Reshaping a nanobody against a bacterial sulfurtransferase

The starting design was a nanobody that set all three of its CDR loops against the N-terminal region of a bacterial sulfurtransferase. Nothing was tested at the bench: every structure and outcome here was computed.

The target sequence: METTMTQSIESFPNAPAGWTPDQAVKIAKEENIELTDDHWQLIIALQEYYTKVEVPKLRQVKDALNEKFHSKGGVKYLHQVIPGGPIAAGCKMAGLEIPAGAVDKSFGSVA

The starting nanobody: EVQLVESGGGVVQPGGSLRLSCAASGFTSRRGPMYWYRQAAGIERELIASINYNGRAYYVDSVKGRFTISRDNSENTMYLQMNSLRAEDTGLYYCARVGVSDVELSDFYRHLRWYWGQGTLVTVSS

Numbering runs sequentially along each chain, without an antibody scheme. The binder's CDR1 and CDR2 lay along a target loop from Ile9 to Thr20, while CDR3 reached Phe12 and the helical residues Pro21, Asp22, Asp37 and Trp40. Each candidate carried swaps made in the best binder so far, the parent sequence.

The first candidate had serine in place of Asn52, aspartate in place of Ser101 and asparagine in place of His111. Asn52 and Ser101 had grazed target Ala15 and Ser8, and His111 had no lasting partner. With these swaps, the predicted association seemed to deteriorate. No reliable pose emerged to explain why.

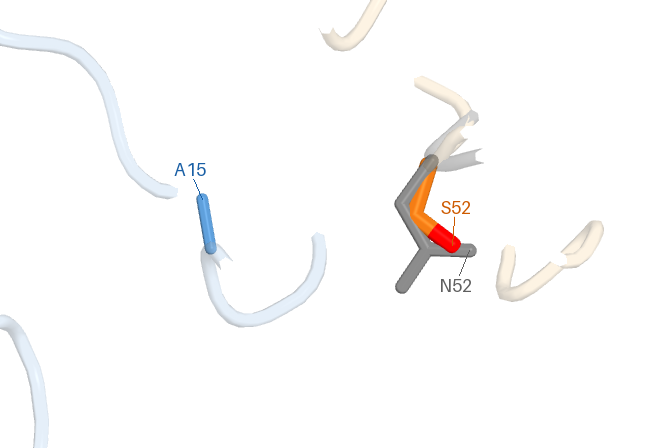
Serine in place of Asn52, overlaid on the parent's pose near target Ala15, with the old side chain gray, the new orange and the target blue. These views use one predicted model apiece and draw its polar contacts as dashes; the text goes by what most predictions agree on, which may be fewer bonds.

Next came tryptophan in place of Tyr58, which had rested on target Ala17 and Gly18, and isoleucine in place of Leu112, which had met Phe12, Pro21 and Trp40. The modelled complex was likely about as tight as before. Both replacements kept the same partners, plausibly because each preserved the old chemistry.

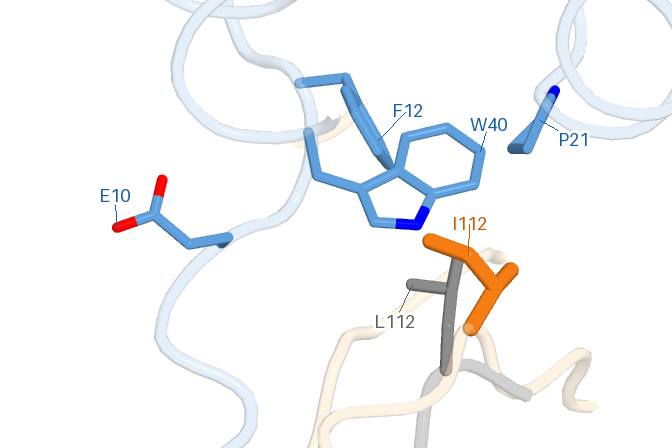
Isoleucine in place of Leu112, with target Phe12, Pro21 and Trp40.

Isoleucine in place of Leu112 returned with isoleucine in place of Val100, which had skimmed target Gln7 through Glu10, and serine in place of Asp102, which had leaned on Gln7. In prediction, this variant looked neither better nor worse than the parent sequence. The pose shifted, and Ile100 reached target Phe12 and Trp40, but position 112 lost Phe12 and binder Phe108 lost its hydrogen bond to Asp37. Gains and losses may have cancelled.

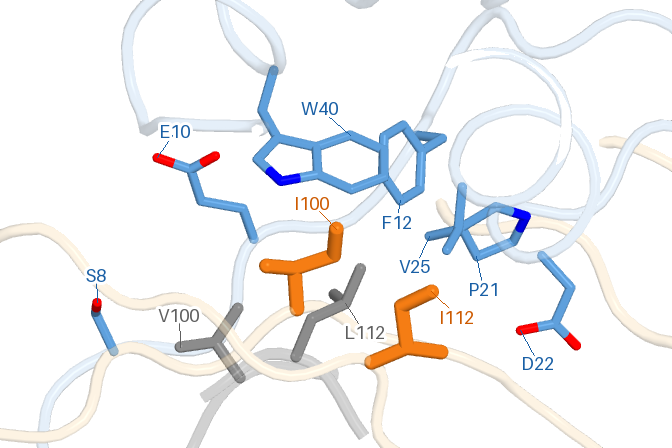
Isoleucines in place of Val100 and Leu112, with target Phe12, Pro21 and Trp40.

Another candidate paired tryptophan in place of Tyr58, over target Ala17 and Gly18, with isoleucine in place of the lightly engaged Val100. The change was neutral for predicted binding. Trp58 kept those partners, and this time Ile100 lay against target Ile9, bonding backbone to backbone, without packing on the aromatic residues.

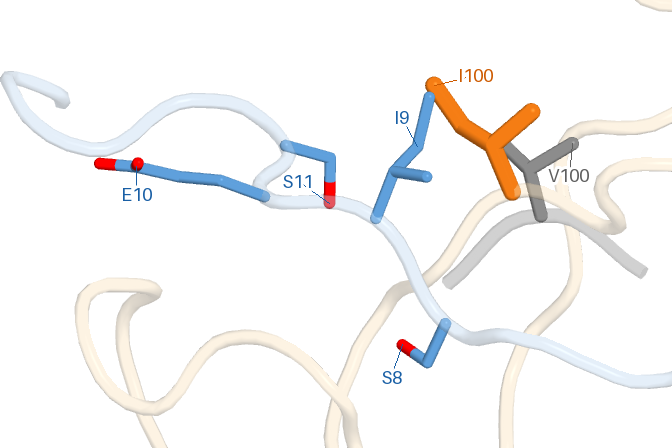
Isoleucine in place of Val100, with target Ser8 through Ser11.

Tryptophan in place of Tyr58 was then combined with serine in place of Asp102, the neighbor of target Gln7. With this pair, the computed association seemed to improve, and both swaps were carried forward. Trp58 still covered target Ala17 and Gly18, while Ser102 held nothing steadily. Shedding a negative charge near an acidic target might have helped, but each swap had also appeared in a neutral candidate, and the contacts did not explain the gain.

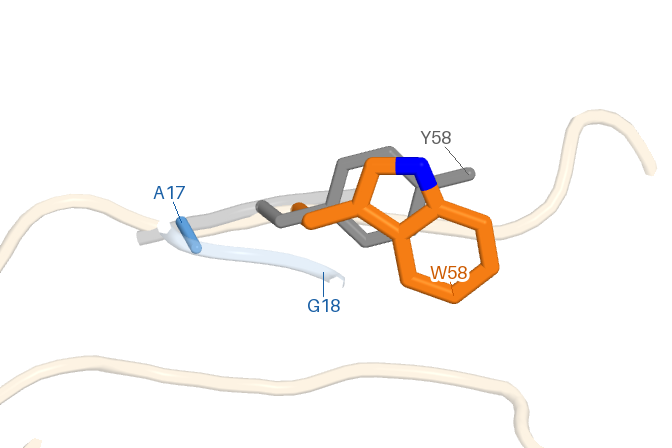
Tryptophan in place of Tyr58, with target Ala17 and Gly18.

The new parent sequence received aspartate in place of Thr28, phenylalanine in place of Ser29 and isoleucine in place of Val100. Thr28 had held target Gln7 and Ser8, Ser29 had touched Glu10, and Val100 had bonded to Ile9's backbone. The modelled complex was likely tighter, and all three swaps stayed. In a shifted pose, positions 28 and 29 let go, binder Arg31 and Tyr53 settled on target Pro13, and Ile100 bonded to the backbone of target Glu10 while contacting Phe12 and Trp40. Covering those nonpolar rings probably contributed, though no swap was isolated.

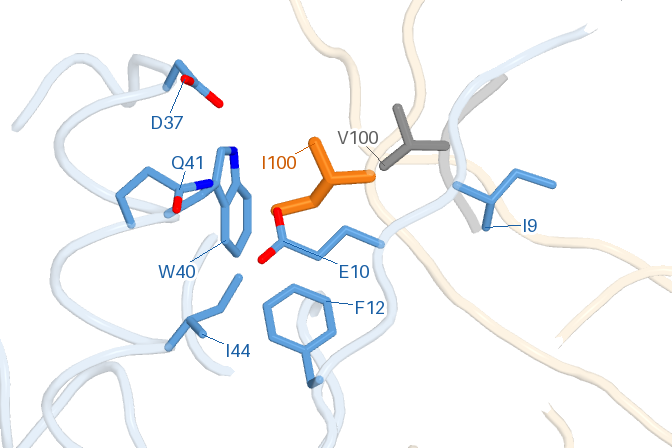
Isoleucine in place of Val100, with target Glu10, Phe12 and Trp40.

Then came valine in place of Arg31, methionine in place of Asn52 and threonine in place of Ser102, whose respective target partners had been Pro13, Ala17 and the Ser8 backbone. The variant looked like a far worse binder in prediction. Met52 spread across target Ala15 to Ala17 and Thr102 kept the backbone bond, but Val31 hardly reached Pro13. Valine may have been too short, or methionine may have crowded the loop.

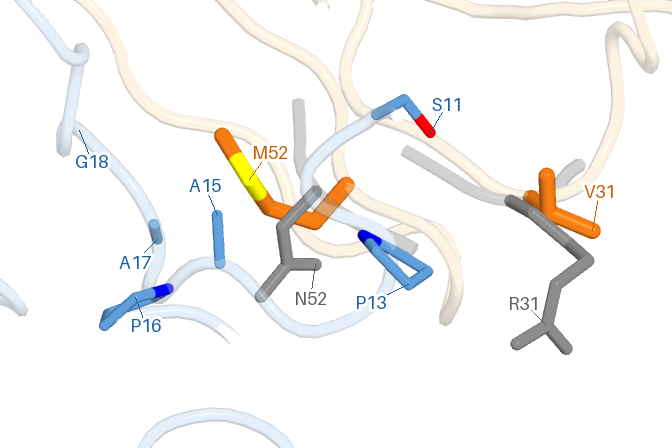
Methionine in place of Asn52 and valine in place of Arg31, with target Pro13 and Ala15 through Gly18.

The following candidate had valine in place of both Ile100, which had contacted target Phe12 and Trp40, and Leu105, which had no regular partner. The change hurt predicted binding. Val100 kept the backbone bond to target Glu10 but lost both rings, and Val105 stayed unengaged. That suggested isoleucine's extra carbon mattered in this pose.

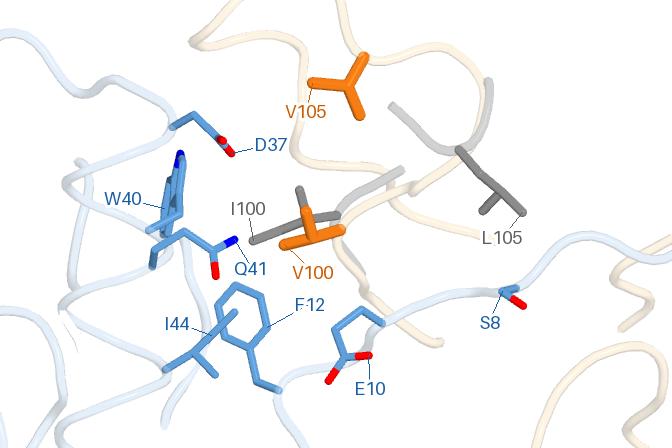
Valines in place of Ile100 and Leu105, with target Glu10, Phe12 and Trp40.

Aspartate in place of Asn52, which had rested on target Ala17, came with isoleucine in place of Gly99, which had brushed Glu10 and Ser11. With these, the computed association seemed to deteriorate sharply. Asp52 scarcely touched the loop, and although Ile99 found target Ile9, binder Arg31 lost Pro13. A charge beside alanines, or bulk where glycine had allowed flexibility, could have been responsible.

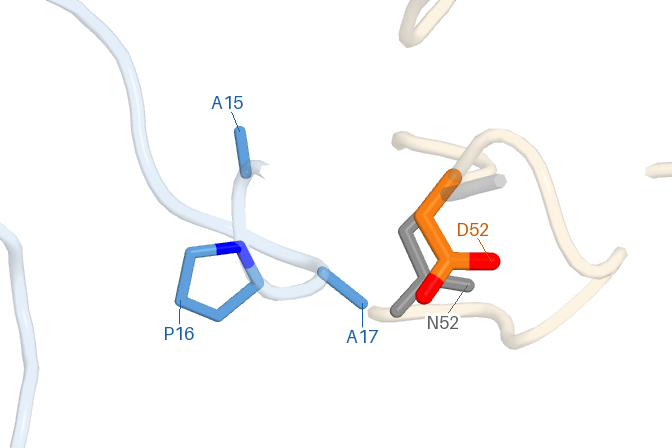
Aspartate in place of Asn52, with target Ala15, Pro16 and Ala17.

Next were asparagine in place of Arg31, histidine in place of Tyr53 and valine in place of Ile100. On the target, Arg31 had touched Pro13; Tyr53, Pro13, Asn14 and Thr51; and Ile100, Phe12 and Trp40. The modelled complex was likely much looser. Asn31 only grazed Pro13, His53 held Pro13 alone, and Val100 lost Trp40. Smaller side chains apparently thinned the packing in several places.

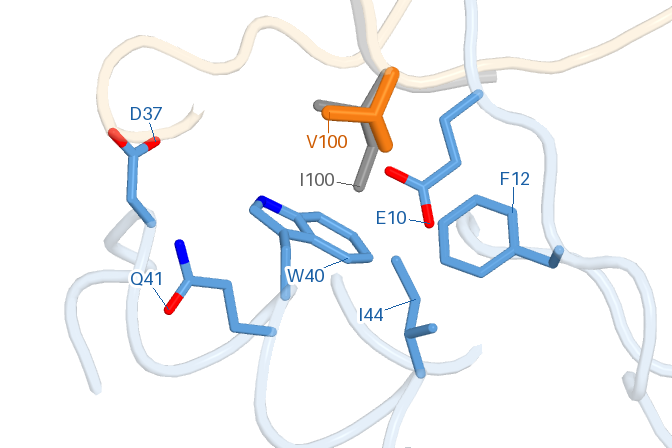
Valine in place of Ile100, with target Glu10, Phe12 and Trp40.

Another candidate put threonine in place of Arg31 and lysine in place of both Arg110 and Arg113. Arg31 had covered target Pro13, Arg110 had formed salt bridges with Glu10 and Asp37, and Arg113 had skimmed Gln7. This variant looked like a worse binder by prediction. Thr31 made a backbone bond to target Ser11 but left Pro13, and neither lysine found a steady partner. Positive charge alone seemed not to replace arginine's reach and broad hydrogen-bonding tip.

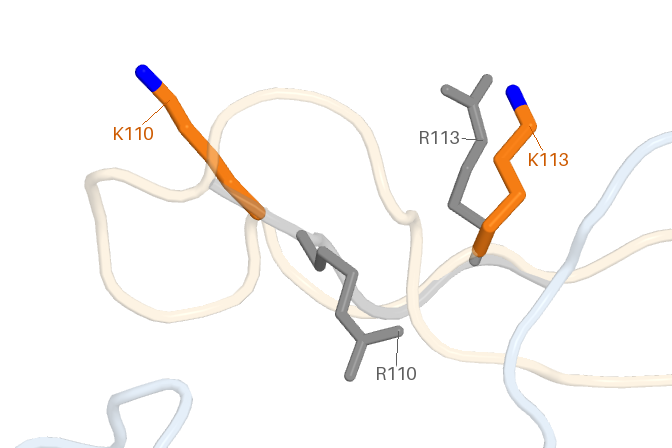
Lysines in place of Arg110 and Arg113, with the parent overlaid on the new pose and no target residue near enough to draw.

Phenylalanine in place of Ser50 arrived with aspartate in place of Glu104 and glycine in place of Arg110. Ser50 had hydrogen-bonded to the backbone of target Gly18, Glu104 had been unengaged, and Arg110 had held its salt bridges. The change badly hurt predicted binding. Phe50 lay across target Ala15 to Gly18 without the hydrogen bond, and the salt bridges vanished. Added nonpolar contact apparently could not repay those polar losses.

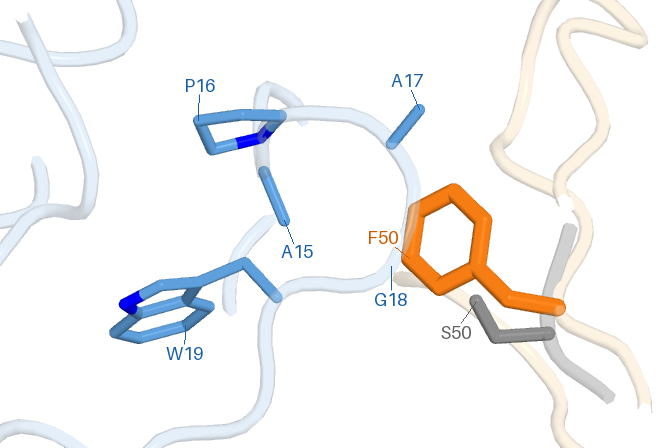
Phenylalanine in place of Ser50, with target Ala15 through Trp19.

Then came phenylalanine in place of Arg31, beside target Pro13, and leucine in place of both Tyr35 and Trp114. Tyr35 had bonded to the backbone of target Trp19 and touched Thr20, while Trp114 had covered Thr20 to Asp22. With these swaps, the predicted association seemed to deteriorate greatly. The binder could not be placed reliably, but leucine offers neither a hydroxyl nor a broad ring, which may have mattered.

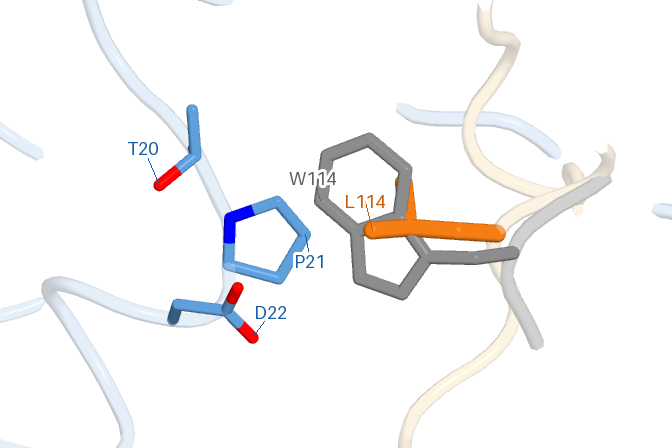
Leucine in place of Trp114, overlaid on the parent's pose near target Thr20, Pro21 and Asp22.

The next candidate had isoleucine in place of Pro33, arginine in place of Ser50 and asparagine in place of Trp114. Pro33 had met target Phe12 and Ala15, with Ser50 at Gly18 and Trp114 over Thr20 to Asp22. The computed complex was likely far looser. Its pose was uncertain, so crowding at position 50 and loss of the tryptophan ring were only possible causes.

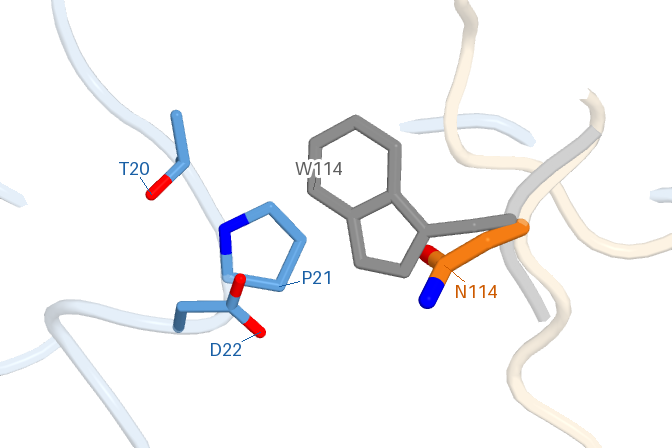
Asparagine in place of Trp114, overlaid on the parent's pose beside target Thr20 through Asp22.

Serine in place of Glu104 was joined by isoleucine in place of both Phe108 and Leu112. In this parent sequence, only Leu112 of the three had steady target partners: Phe12, Pro21 and Trp40. The variant looked like a better binder in prediction and became the parent sequence. Ile108 rested on target Thr36 and bonded to Asp37's backbone, Ile112 met Pro21, Asp22 and Trp40, and Ser104 brushed Glu2 and Thr3. Binder Tyr109 also gained a hydrogen bond to target Glu34. Together the swaps seemed to seat CDR3 better, perhaps helped by losing a negative charge.

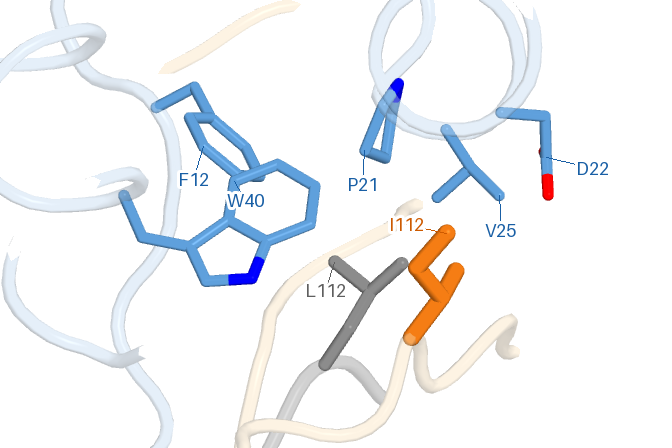
Isoleucine in place of Leu112, with target Pro21, Asp22 and Trp40.

That sequence received lysine in place of Arg31, which had held target Ser11 and Pro13, and glutamate in place of Tyr115, which had leaned on Ile9. The change hurt computed binding. Lys31 made no lasting contact, and Glu115 merely grazed target Ser8. Lost packing at either site could have accounted for it.

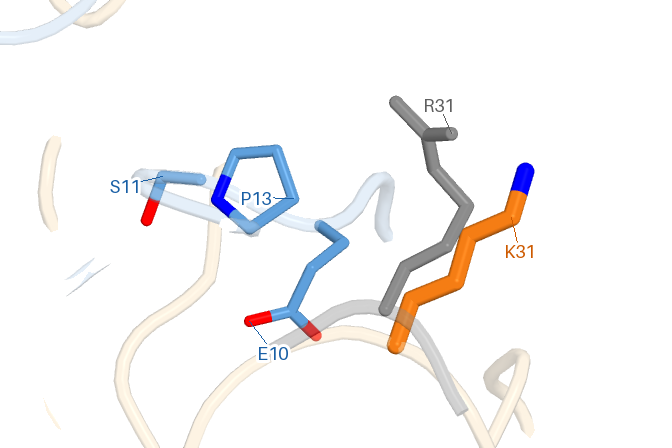
Lysine in place of Arg31, with target Glu10, Ser11 and Pro13.

Lysine in place of Tyr53, which had touched target Asn14 and Thr51, came with leucine in place of Gly99, which had skimmed Ile9 through Phe12. With these, the modelled association seemed to deteriorate. Lys53 hydrogen-bonded to target Asn14 and Leu99 met Ser8 and Glu10, but binder Arg31 and Pro33 lost their contacts, and binder Asp107 approached the like-charged target Asp37. The new contacts probably came at the expense of the surrounding fit.

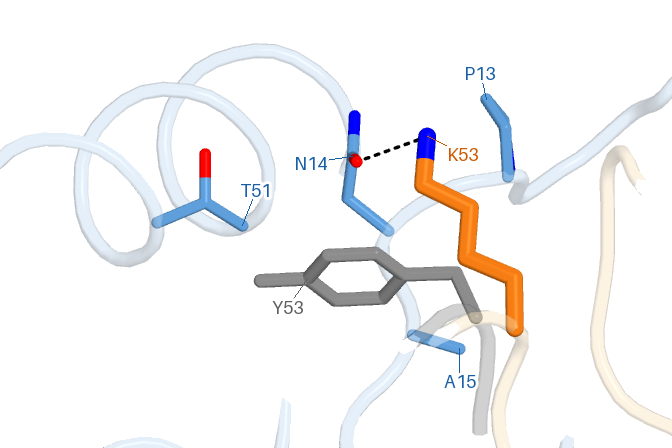
Lysine in place of Tyr53, with target Pro13, Asn14 and Thr51.

Another candidate had leucine in place of Tyr53 and isoleucine in place of Gly99, at those same sites, plus serine in place of Trp114, which had covered target Thr20 and bonded to Asp22. The predicted complex was likely much looser. The pose shifted, Leu53 met target Pro13 and Ile99 met Glu10, but Ser114 held nothing and binder Ile100 left Trp40. Losing the tryptophan may have compounded the disturbance from the other swaps.

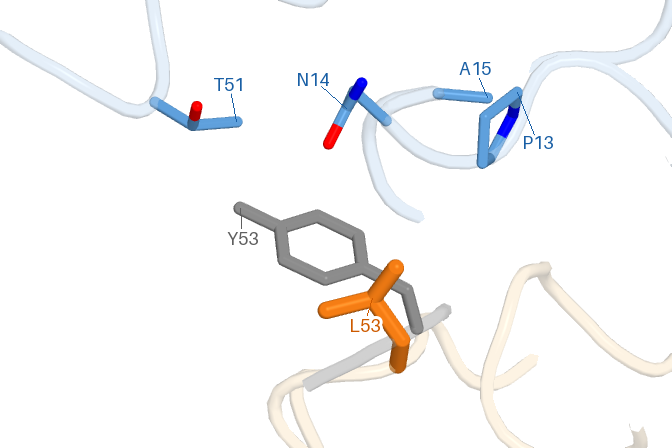
Leucine in place of Tyr53, with target Pro13, Asn14 and Thr51.

The best design overall was therefore the one carrying Asp28, Phe29, Trp58, Ile100, Ser102, Ser104, Ile108 and Ile112. It was predicted to bind far better than the starting design, with a confidently modelled interface.

Its sequence: EVQLVESGGGVVQPGGSLRLSCAASGFDFRRGPMYWYRQAAGIERELIASINYNGRAWYVDSVKGRFTISRDNSENTMYLQMNSLRAEDTGLYYCARVGISSVSLSDIYRHIRWYWGQGTLVTVSS

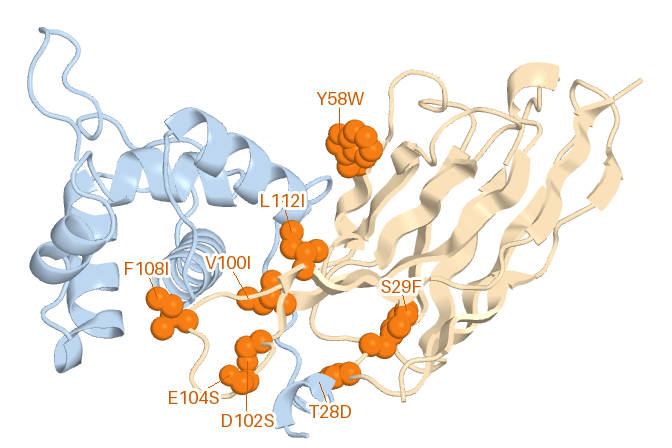
The whole final complex, with the target pale blue, the binder pale orange and side chains that differ from the start as orange spheres.

So what did this target want? The predictions favored branched nonpolar side chains at binder positions 100 and 112, against the target patch of Phe12, Pro21 and Trp40. Isoleucine was preferred at 100 once the pose had shifted, while leucine and isoleucine both served at 112. Along the target's acidic stretch from Glu34 to Asp37, they favored binder Ile108, a hydrogen-bonding Tyr109 and a salt-bridging Arg110.

Along the target loop, they favored keeping binder Arg31 on Pro13, the hydroxyls of Tyr35 and Ser50 on the target backbone, compact Pro33 and Asn52, and aromatic rings at 53, 58 and 115, with Trp114 at target Thr20 and Asp22. They disfavored bulk at binder positions 50 and 99, and every candidate that replaced Arg31, Asn52, Tyr53, Arg110 or Trp114 fared worse, always by a large margin for Trp114. Because swaps came in groups, these preferences remained inferences, but new contacts were repeatedly not enough to improve predicted binding when established ones were lost.